Fitting a minibinder to a helix of a fungal dehydrogenase

A phenylalanine stands midway along a largely hydrophobic helix of the target, a short-chain dehydrogenase/reductase from Aspergillus subgenus Circumdati. A 93-residue minibinder lays its beta sheet across this helix. All structures here are models, and computation, not experiment, decides whether a swap strengthens binding, weakens it or leaves it alone.

Target sequence: MSFPYKHFLLIGATSGIGKAMADRLIESGAKVTAVGRRQDRLDEFVRQHGEDKASAMNFDISKTEQAPQFARDVFAKYPDIDCVQRQHNLTSQETFKLDEFLNEVHVDFTSLVALAHAFLPYLKAKTEPVGFIL

Starting binder: SKKTFEEDTDVGKAKETAEQRGDELYVKGKAEIYLDEDNKKDKLEIKFDYYKNSKGKIEIKGTAKLFDPDGKEKAKRKAKSDEYPLIFFLQNN

The predicted pose of the binder on its target:
Amino acid sequence: MSFPYKHFLLIGATSGIGKAMADRLIESGAKVTAVGRRQDRLDEFVRQHGEDKASAMNFDISKTEQAPQFARDVFAKYPDIDCVQRQHNLTSQETFKLDEFLNEVHVDFTSLVALAHAFLPYLKAKTEPVGFIL
Amino acid sequence: SKKTFEEDTDVGKAKETAEQRGDELYVKGKAEIYLDEDNKKDKLEIKFDYYKNSKGKIEIKGTAKLFDPDGKEKAKRKAKSDEYPLIFFLQNN
Repeated sequence: MSFPYKHFLLIGATSGIGKAMADRLIESGAKVTAVGRRQDRLDEFVRQHGEDKASAMNFDISKTEQAPQFARDVFAKYPDIDCVQRQHNLTSQETFKLDEFLNEVHVDFTSLVALAHAFLPYLKAKTEPVGFIL
Repeated sequence: SKKTFEEDTDVGKAKETAEQRGDELYVKGKAEIYLDEDNKKDKLEIKFDYYKNSKGKIEIKGTAKLFDPDGKEKAKRKAKSDEYPLIFFLQNN
């Protein structure tokens, strides 16, 4: 572990790679707030790691107009978040159809733009080092 | 075959171009995130290059640049990945 961050917001944490990343961060001593659409997977994540290390917030990143309100809610509830990490799965092997792949990449990039715009002002206001991770 | 997706919004820009050459796939992407509603020079820029060879091996390279309000590059990070998402670290001053 080489990250100085104490509390990660991990967007996309209920997928395979995102779940594994959340598990590793907690094992390294960080607190993780997982973000995803599937409440059952979020509940299991919190149960697995305990409420002292894990928390969850339900959010659909495709709803880009809601990103500003989501950022306000996140930092109101977890003001100690000092790293926002977006799990992006461009290494997926499930499709080679160019149109489908490019559409997935585009949706990921437009949601990234909206989320980064909403979260970066809160992160920049902190006096500690902050992280924003793709 | 070559395809481009592009979107401009009040909060940023996203543009992606993908090209399939036989069994190989190339994708270039750029996202700009505005840090100030009234000053689009104050931004975070993320670029990536994605390459998948004919054997299915994937290589991703990325760059993140943070600009100041005058449009000058304040910070830059590069990353390369063949198994995990790119990691960019930003530091506040």

That phenylalanine is the target's Phe109, with Phe101, Leu102 and His106 to one side and Val113, His117 and Leu120 to the other. Each design is compared with the parent, the best binder so far, and every swap is made in the binder.

K41L leaves predicted affinity essentially unchanged. Neither lysine nor leucine at this loop position makes a steady contact, so the new hydrophobic side chain has nothing to cover. The starting binder remains the parent.

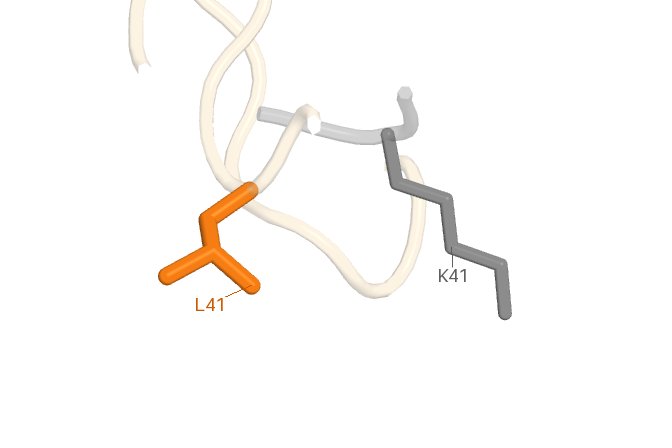
K41L, with the old binder overlaid on the new pose, the old side chain gray and the new orange; target residues, blue in the close-ups, are too distant to appear here. In every panel, a dashed line is a polar contact in that particular model; the discussion ignores those that don't recur across predictions.

V27W/E32H/F89N is inferior by the score and is dropped. In the parent, Val27 of strand 3 rests on the target's Phe101, Glu32 grazes its Val113, and loop residue Phe89 meets its Phe3 and Tyr5. The variant has no reliable pose, so crowding by tryptophan and loss of the phenylalanine ring are only possible explanations.

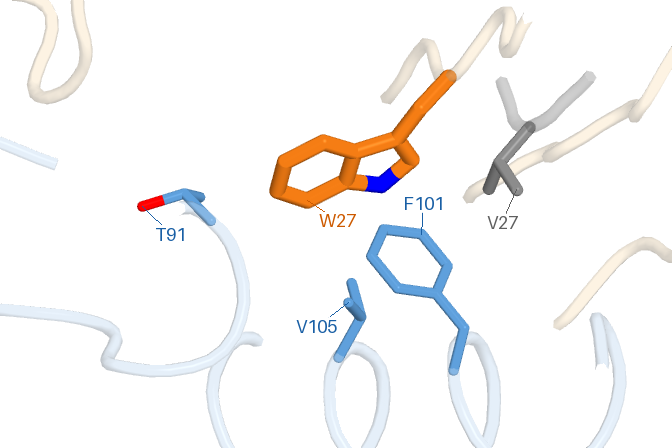
V27W with target Thr91, Phe101 and Val105.

With I33M/L86V, the modelled interaction gets much weaker, and the parent stays. Ile33 in strand 3 lies against target Val113, Ala116 and His117, while Leu86 in the tail forms a backbone hydrogen bond with target Leu134. Flexible methionine may fill the first site less well, but the new pose is too uncertain to tell.

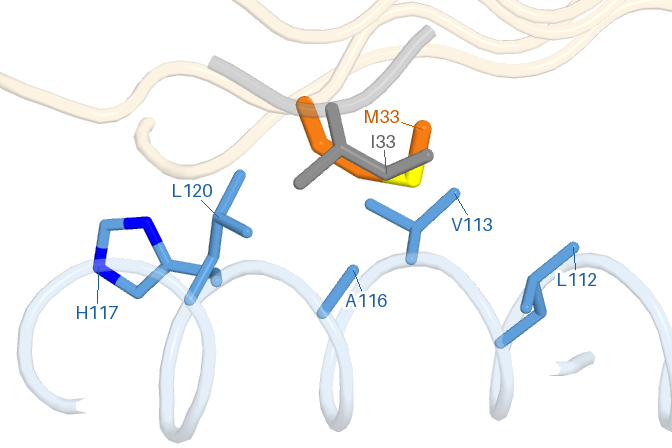
I33M with target Leu112, Val113, Ala116, His117 and Leu120.

F5I/I58L has higher predicted affinity and becomes the parent. In strand 1, Ile5 keeps the phenylalanine's contacts with target Leu102 and His106 but gives up Asn103. In strand 5, residue 58 moves from target Thr91 to Leu90 and Phe101, more natural partners for a hydrocarbon side chain. Either swap could account for the gain, which comes despite lost tail contacts.

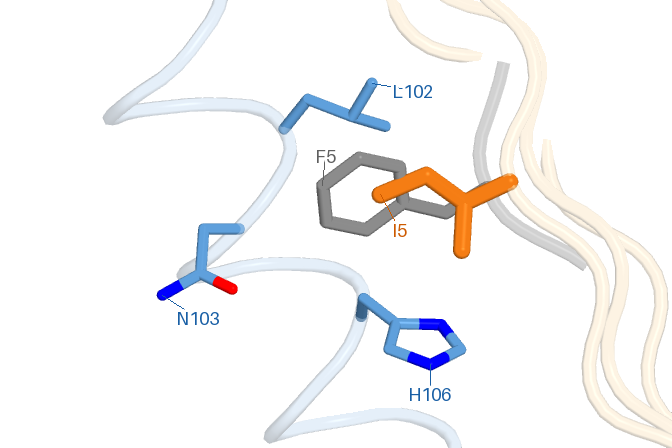
F5I with target Leu102, Asn103 and His106.

E6K/K52E is expected to hurt badly and is discarded. Lys52 in strand 4 donates a hydrogen bond to the backbone of target Ser92 and lies along Phe96 and Phe101. Glutamate, shorter and oppositely charged, bonds to target Gln93 instead, and the pose shifts. Residue 6 goes from no steady contact to brushing target His106, so the lost lysine is the likelier cause.

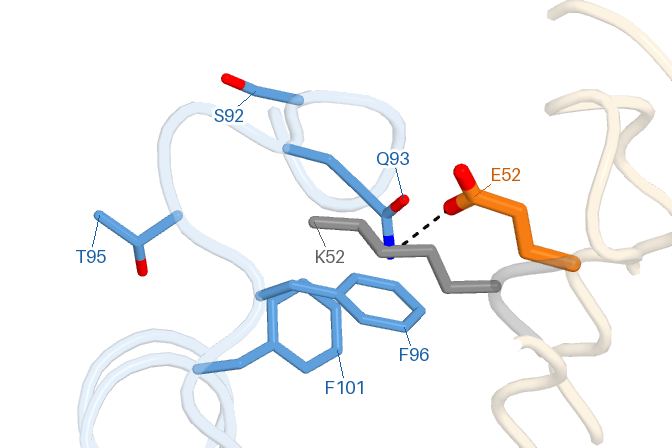
K52E with target Ser92, Gln93, Thr95, Phe96 and Phe101.

A14I/D38K/F89I is far superior by the score and is carried forward. Ala14 in strand 2 reaches only the target's Phe109, whereas isoleucine also covers Thr110 and Val113, plausibly filling spare room along the helix. Loop residue 38 makes no steady contact in either form. Residue 89 trades a backbone hydrogen bond with target Phe132 for packing against Tyr5. The three contributions cannot be separated.

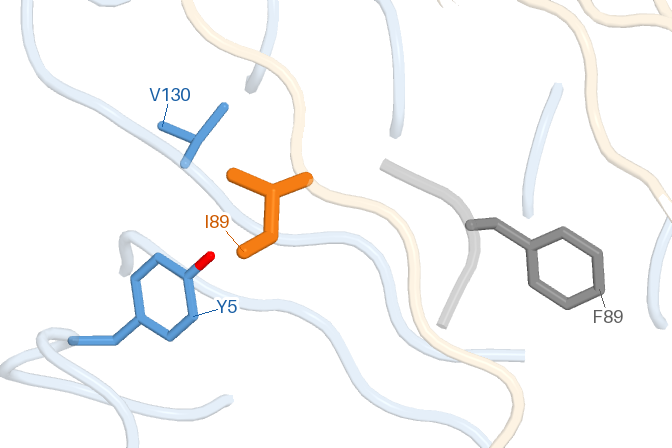
F89I, with the old binder overlaid on the new pose, beside target Tyr5 and Val130.

G29A strengthens the modelled interaction, giving a new parent. Gly29 in strand 3 hardly reaches the target's Phe109, but alanine's methyl group sits against the ring. This swap is made alone and so earns the credit, probably by closing a small gap. Alanine also suits a strand better than glycine does.

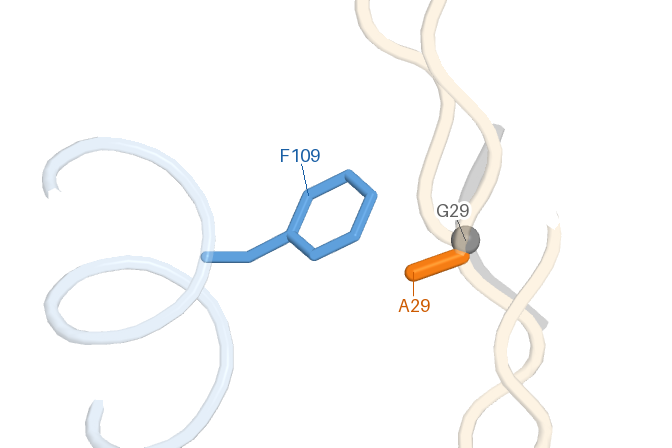
G29A with target Phe109.

For E16T/Y50L/L90Y, predicted affinity is much lower, and the parent is retained. Tyr50 in strand 4 spans target Leu90, Phe101, Val105 and Phe109, but leucine reaches only Phe101 and Val105. Thr16 in strand 2 preserves the glutamate's hydrogen bond to target His106 and adds Leu102 and Val105. The binder's tail residue 90, scarcely engaged before, now meets target Leu120 and Lys124 and bonds to the backbone of Phe132. The additions evidently do not offset the losses.

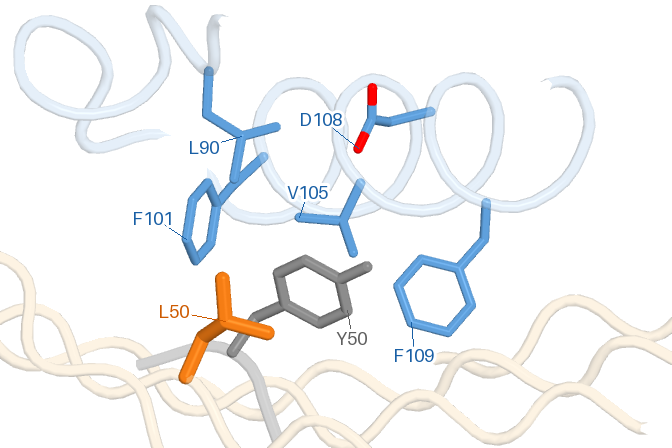
Y50L with target Leu90, Phe101, Val105, Asp108 and Phe109.

L25I/Y50L also weakens the modelled interaction and is set aside. Ile25 in strand 3 keeps the leucine's partners, target Phe96, Leu98 and Phe101. Leu50, however, only skims target Leu90 and Val105, which again suggests that this broad patch needs the reach of the tyrosine ring.

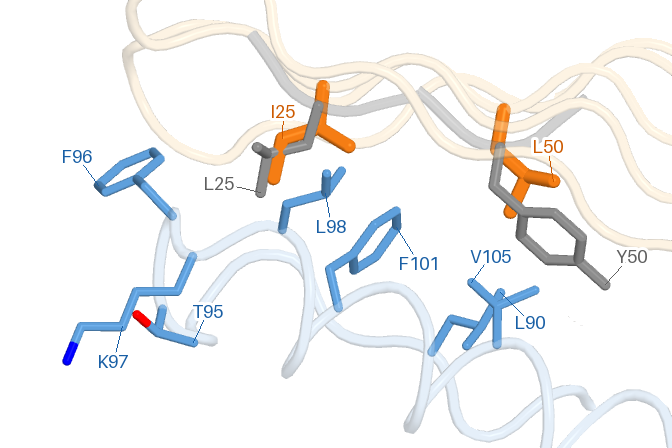
L25I/Y50L with target Leu90, Thr95, Phe96, Lys97, Leu98, Phe101 and Val105.

I46L/E83N is expected to hurt, so it is not kept. Ile46 in strand 4 touches target Phe109 and Leu112, while leucine keeps Leu112 but exchanges Phe109 for Leu134. Loop residue 83, previously free, just grazes target Ile17. The position of a side chain's branch may matter even when its volume is unchanged.

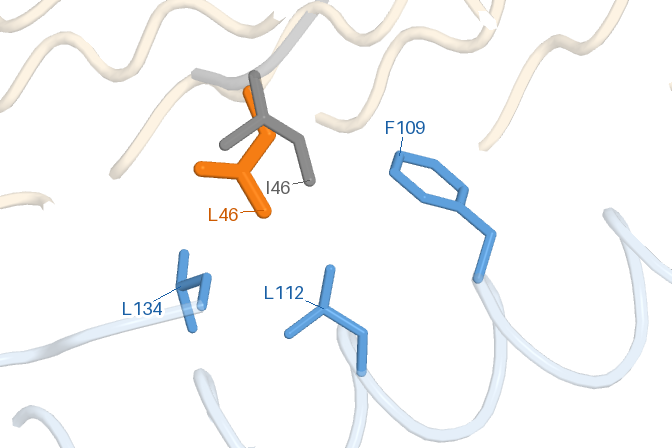
I46L with target Phe109, Leu112 and Leu134.

By the score, L58I/Y84L/I89F is far inferior to the parent, which stands. Leu58 contacts target Leu90, Ser92 and Phe101, but isoleucine retains only a faint touch on Ser92. In the tail, residue 84 moves from the edge of target Gln87 onto Thr91, and residue 89 from near Val130 onto Ile133. Two of these swaps undo changes from improved designs, though neither is isolated here.

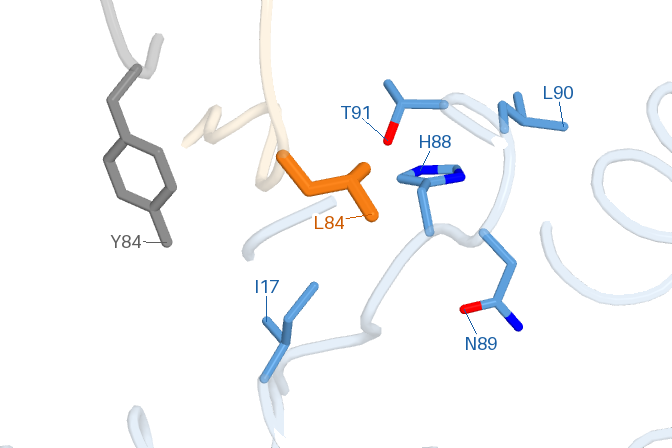
Y84L, with the old binder overlaid on the new pose, beside target Ile17, His88, Asn89, Leu90 and Thr91.

Predicted affinity is much lower with V27S/K30V/L35D, which is rejected. Val27 now covers target Phe101, Leu102 and Val105, and serine keeps only Phe101. Loop residue Leu35 loses target Leu120 on becoming aspartate, while residue 30 barely reaches target Phe109 in either form. Putting polar groups at two hydrophobic contacts is the probable cost.

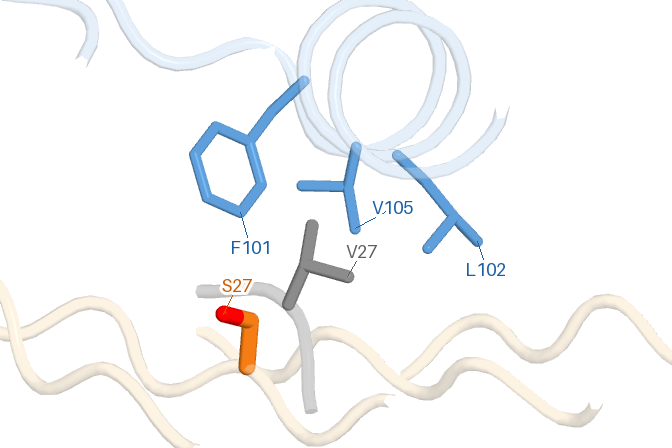
V27S with target Phe101, Leu102 and Val105.

Y50L/L90Y gives a weaker modelled interaction and does not replace the parent. Leu50 holds only target Val105, and the binder's Tyr90 rests on target Lys124. All three designs containing Y50L fare worse, always with other swaps present. The loss here is smaller than with E16T included, suggesting that Glu16 is preferable to threonine in this background.

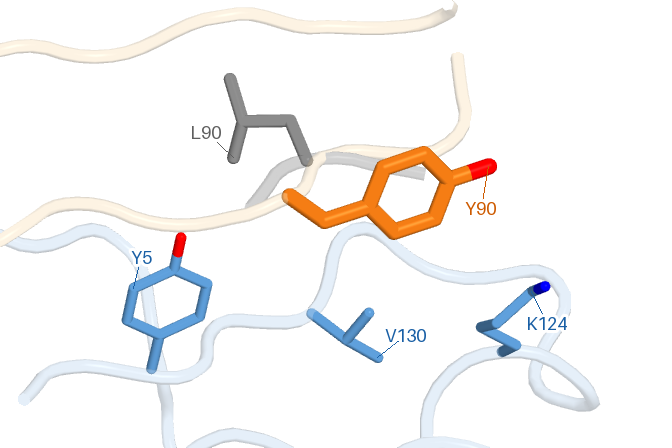
L90Y with target Tyr5, Lys124 and Val130.

L25F/V27Y/I60T is inferior by the score and goes no further. Phe25 adds target Thr95 and Lys97 to the leucine's partners, and Tyr27 touches the same residues as valine. In strand 5, Thr60 loses the isoleucine's contact with target His88. The hydrogen bond from binder Glu7 to target His106 also disappears, so the larger rings may be displacing the sheet.

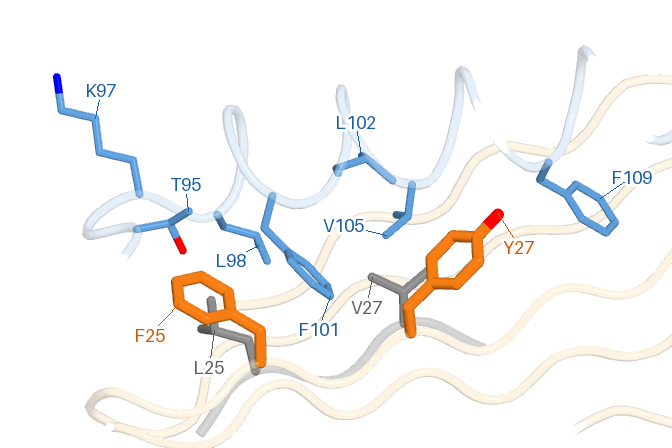
L25F/V27Y with target Thr95, Lys97, Leu98, Phe101, Leu102, Val105 and Phe109.

E7D/L44K lowers predicted affinity, leaving the parent in place. Aspartate in strand 1, one methylene shorter than glutamate, no longer bonds to target His106. In strand 4, lysine scarcely touches the target's Leu120, which Leu44 covers. Either loss could explain the result.

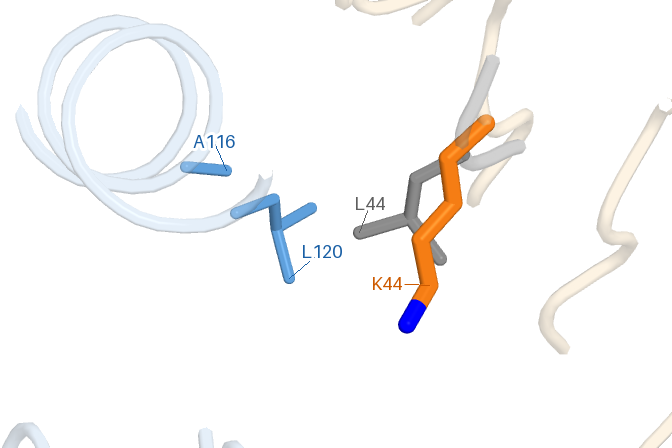
L44K with target Ala116 and Leu120.

The modelled interaction gets weaker with I5S/Q91E, and the pair is dropped. Small, polar Ser5 abandons target Leu102 and His106, and neighboring Glu7 loses its hydrogen bond. In the tail, Gln91 bonds to the backbone of target Lys124, whereas glutamate, lacking an amide donor, merely brushes Val130.

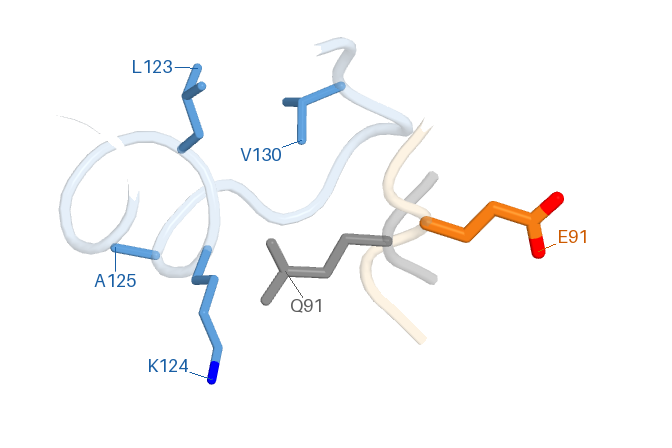
Q91E with target Leu123, Lys124, Ala125 and Val130.

A18W is expected to hurt and is not adopted. Ala18 in strand 2 fits against target Leu98 and Leu102, but tryptophan keeps only Leu102. The binder's Ile5 and Glu7 also lose their hold on the helix, implying that the bulky ring pries the edge of the sheet away.

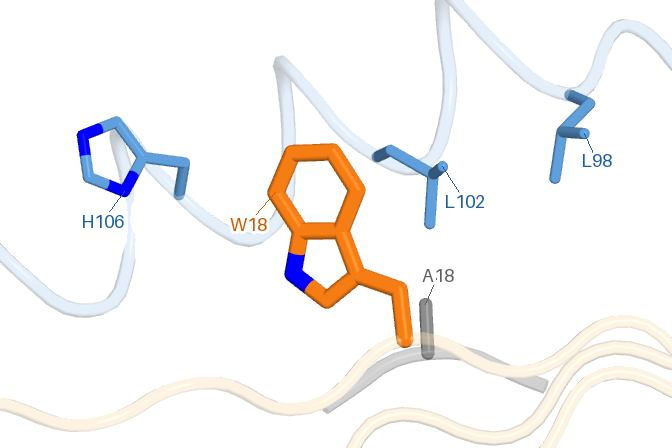
A18W with target Leu98, Leu102 and His106.

For I5T/V11Q, predicted affinity is lower than the parent's. Loop residue 11 still touches target His117 as glutamine. Thr5 is branched like isoleucine, yet loses target Leu102 and His106 as serine does, and the Glu7 hydrogen bond goes too. Position 5 appears to need a larger, nonpolar side chain.

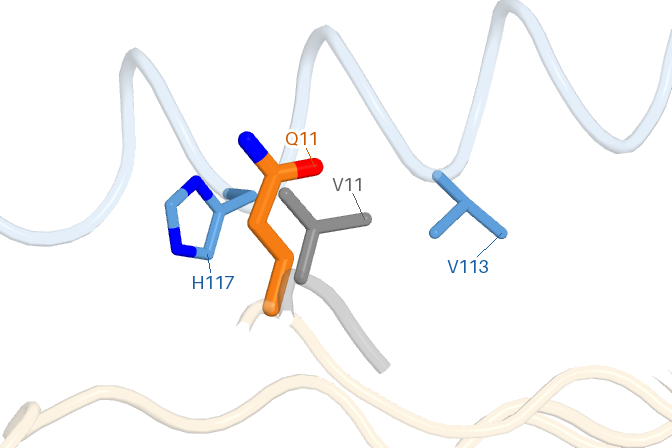
V11Q with target Val113 and His117.

The best design is therefore F5I/A14I/G29A/D38K/I58L/F89I, with a confidently modelled interface and much higher predicted affinity than the start.

Final binder: SKKTIEEDTDVGKIKETAEQRGDELYVKAKAEIYLDEKNKKDKLEIKFDYYKNSKGKLEIKGTAKLFDPDGKEKAKRKAKSDEYPLIFILQNN

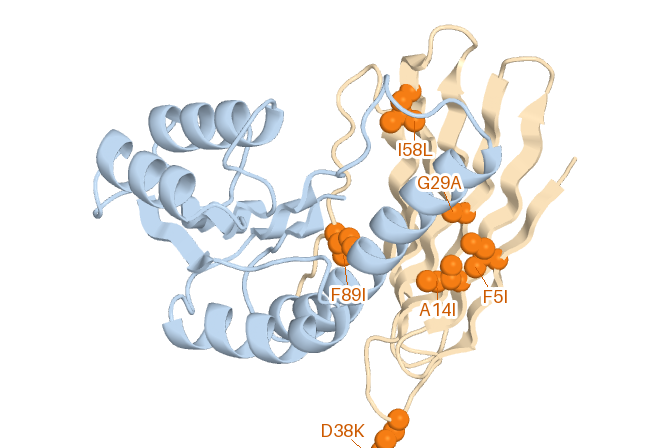
The final complex, with the target pale blue, the binder pale orange and side chains that differ from the start shown as orange spheres.

The predictions favor a closely fitted hydrophobic sheet around the target's Phe109, formed by the binder's Ile14, Ala29, Ala31, Ile46, Phe48 and Tyr50. Toward target Phe101 and Leu102, they favor aliphatic side chains at binder positions 5, 25, 27 and 58, with a small alanine at 18. At the other end, binder Ile33 covers target Val113 and Ala116, and Leu35 and Leu44 cover target Leu120. Polar contacts appear to need reach, as in the glutamates at binder positions 7 and 16 for target His106, or a donor, as in binder Lys52 and Gln91 for the target backbone.

The changes to avoid, by these predictions, are large rings at 18 or 27, leucine in place of Tyr50, polar residues at the hydrophobic contacts and charge reversal at 52. Only the preferences at 18 and 29 rest on single swaps; the rest are inferred from combined swaps and modelled contacts.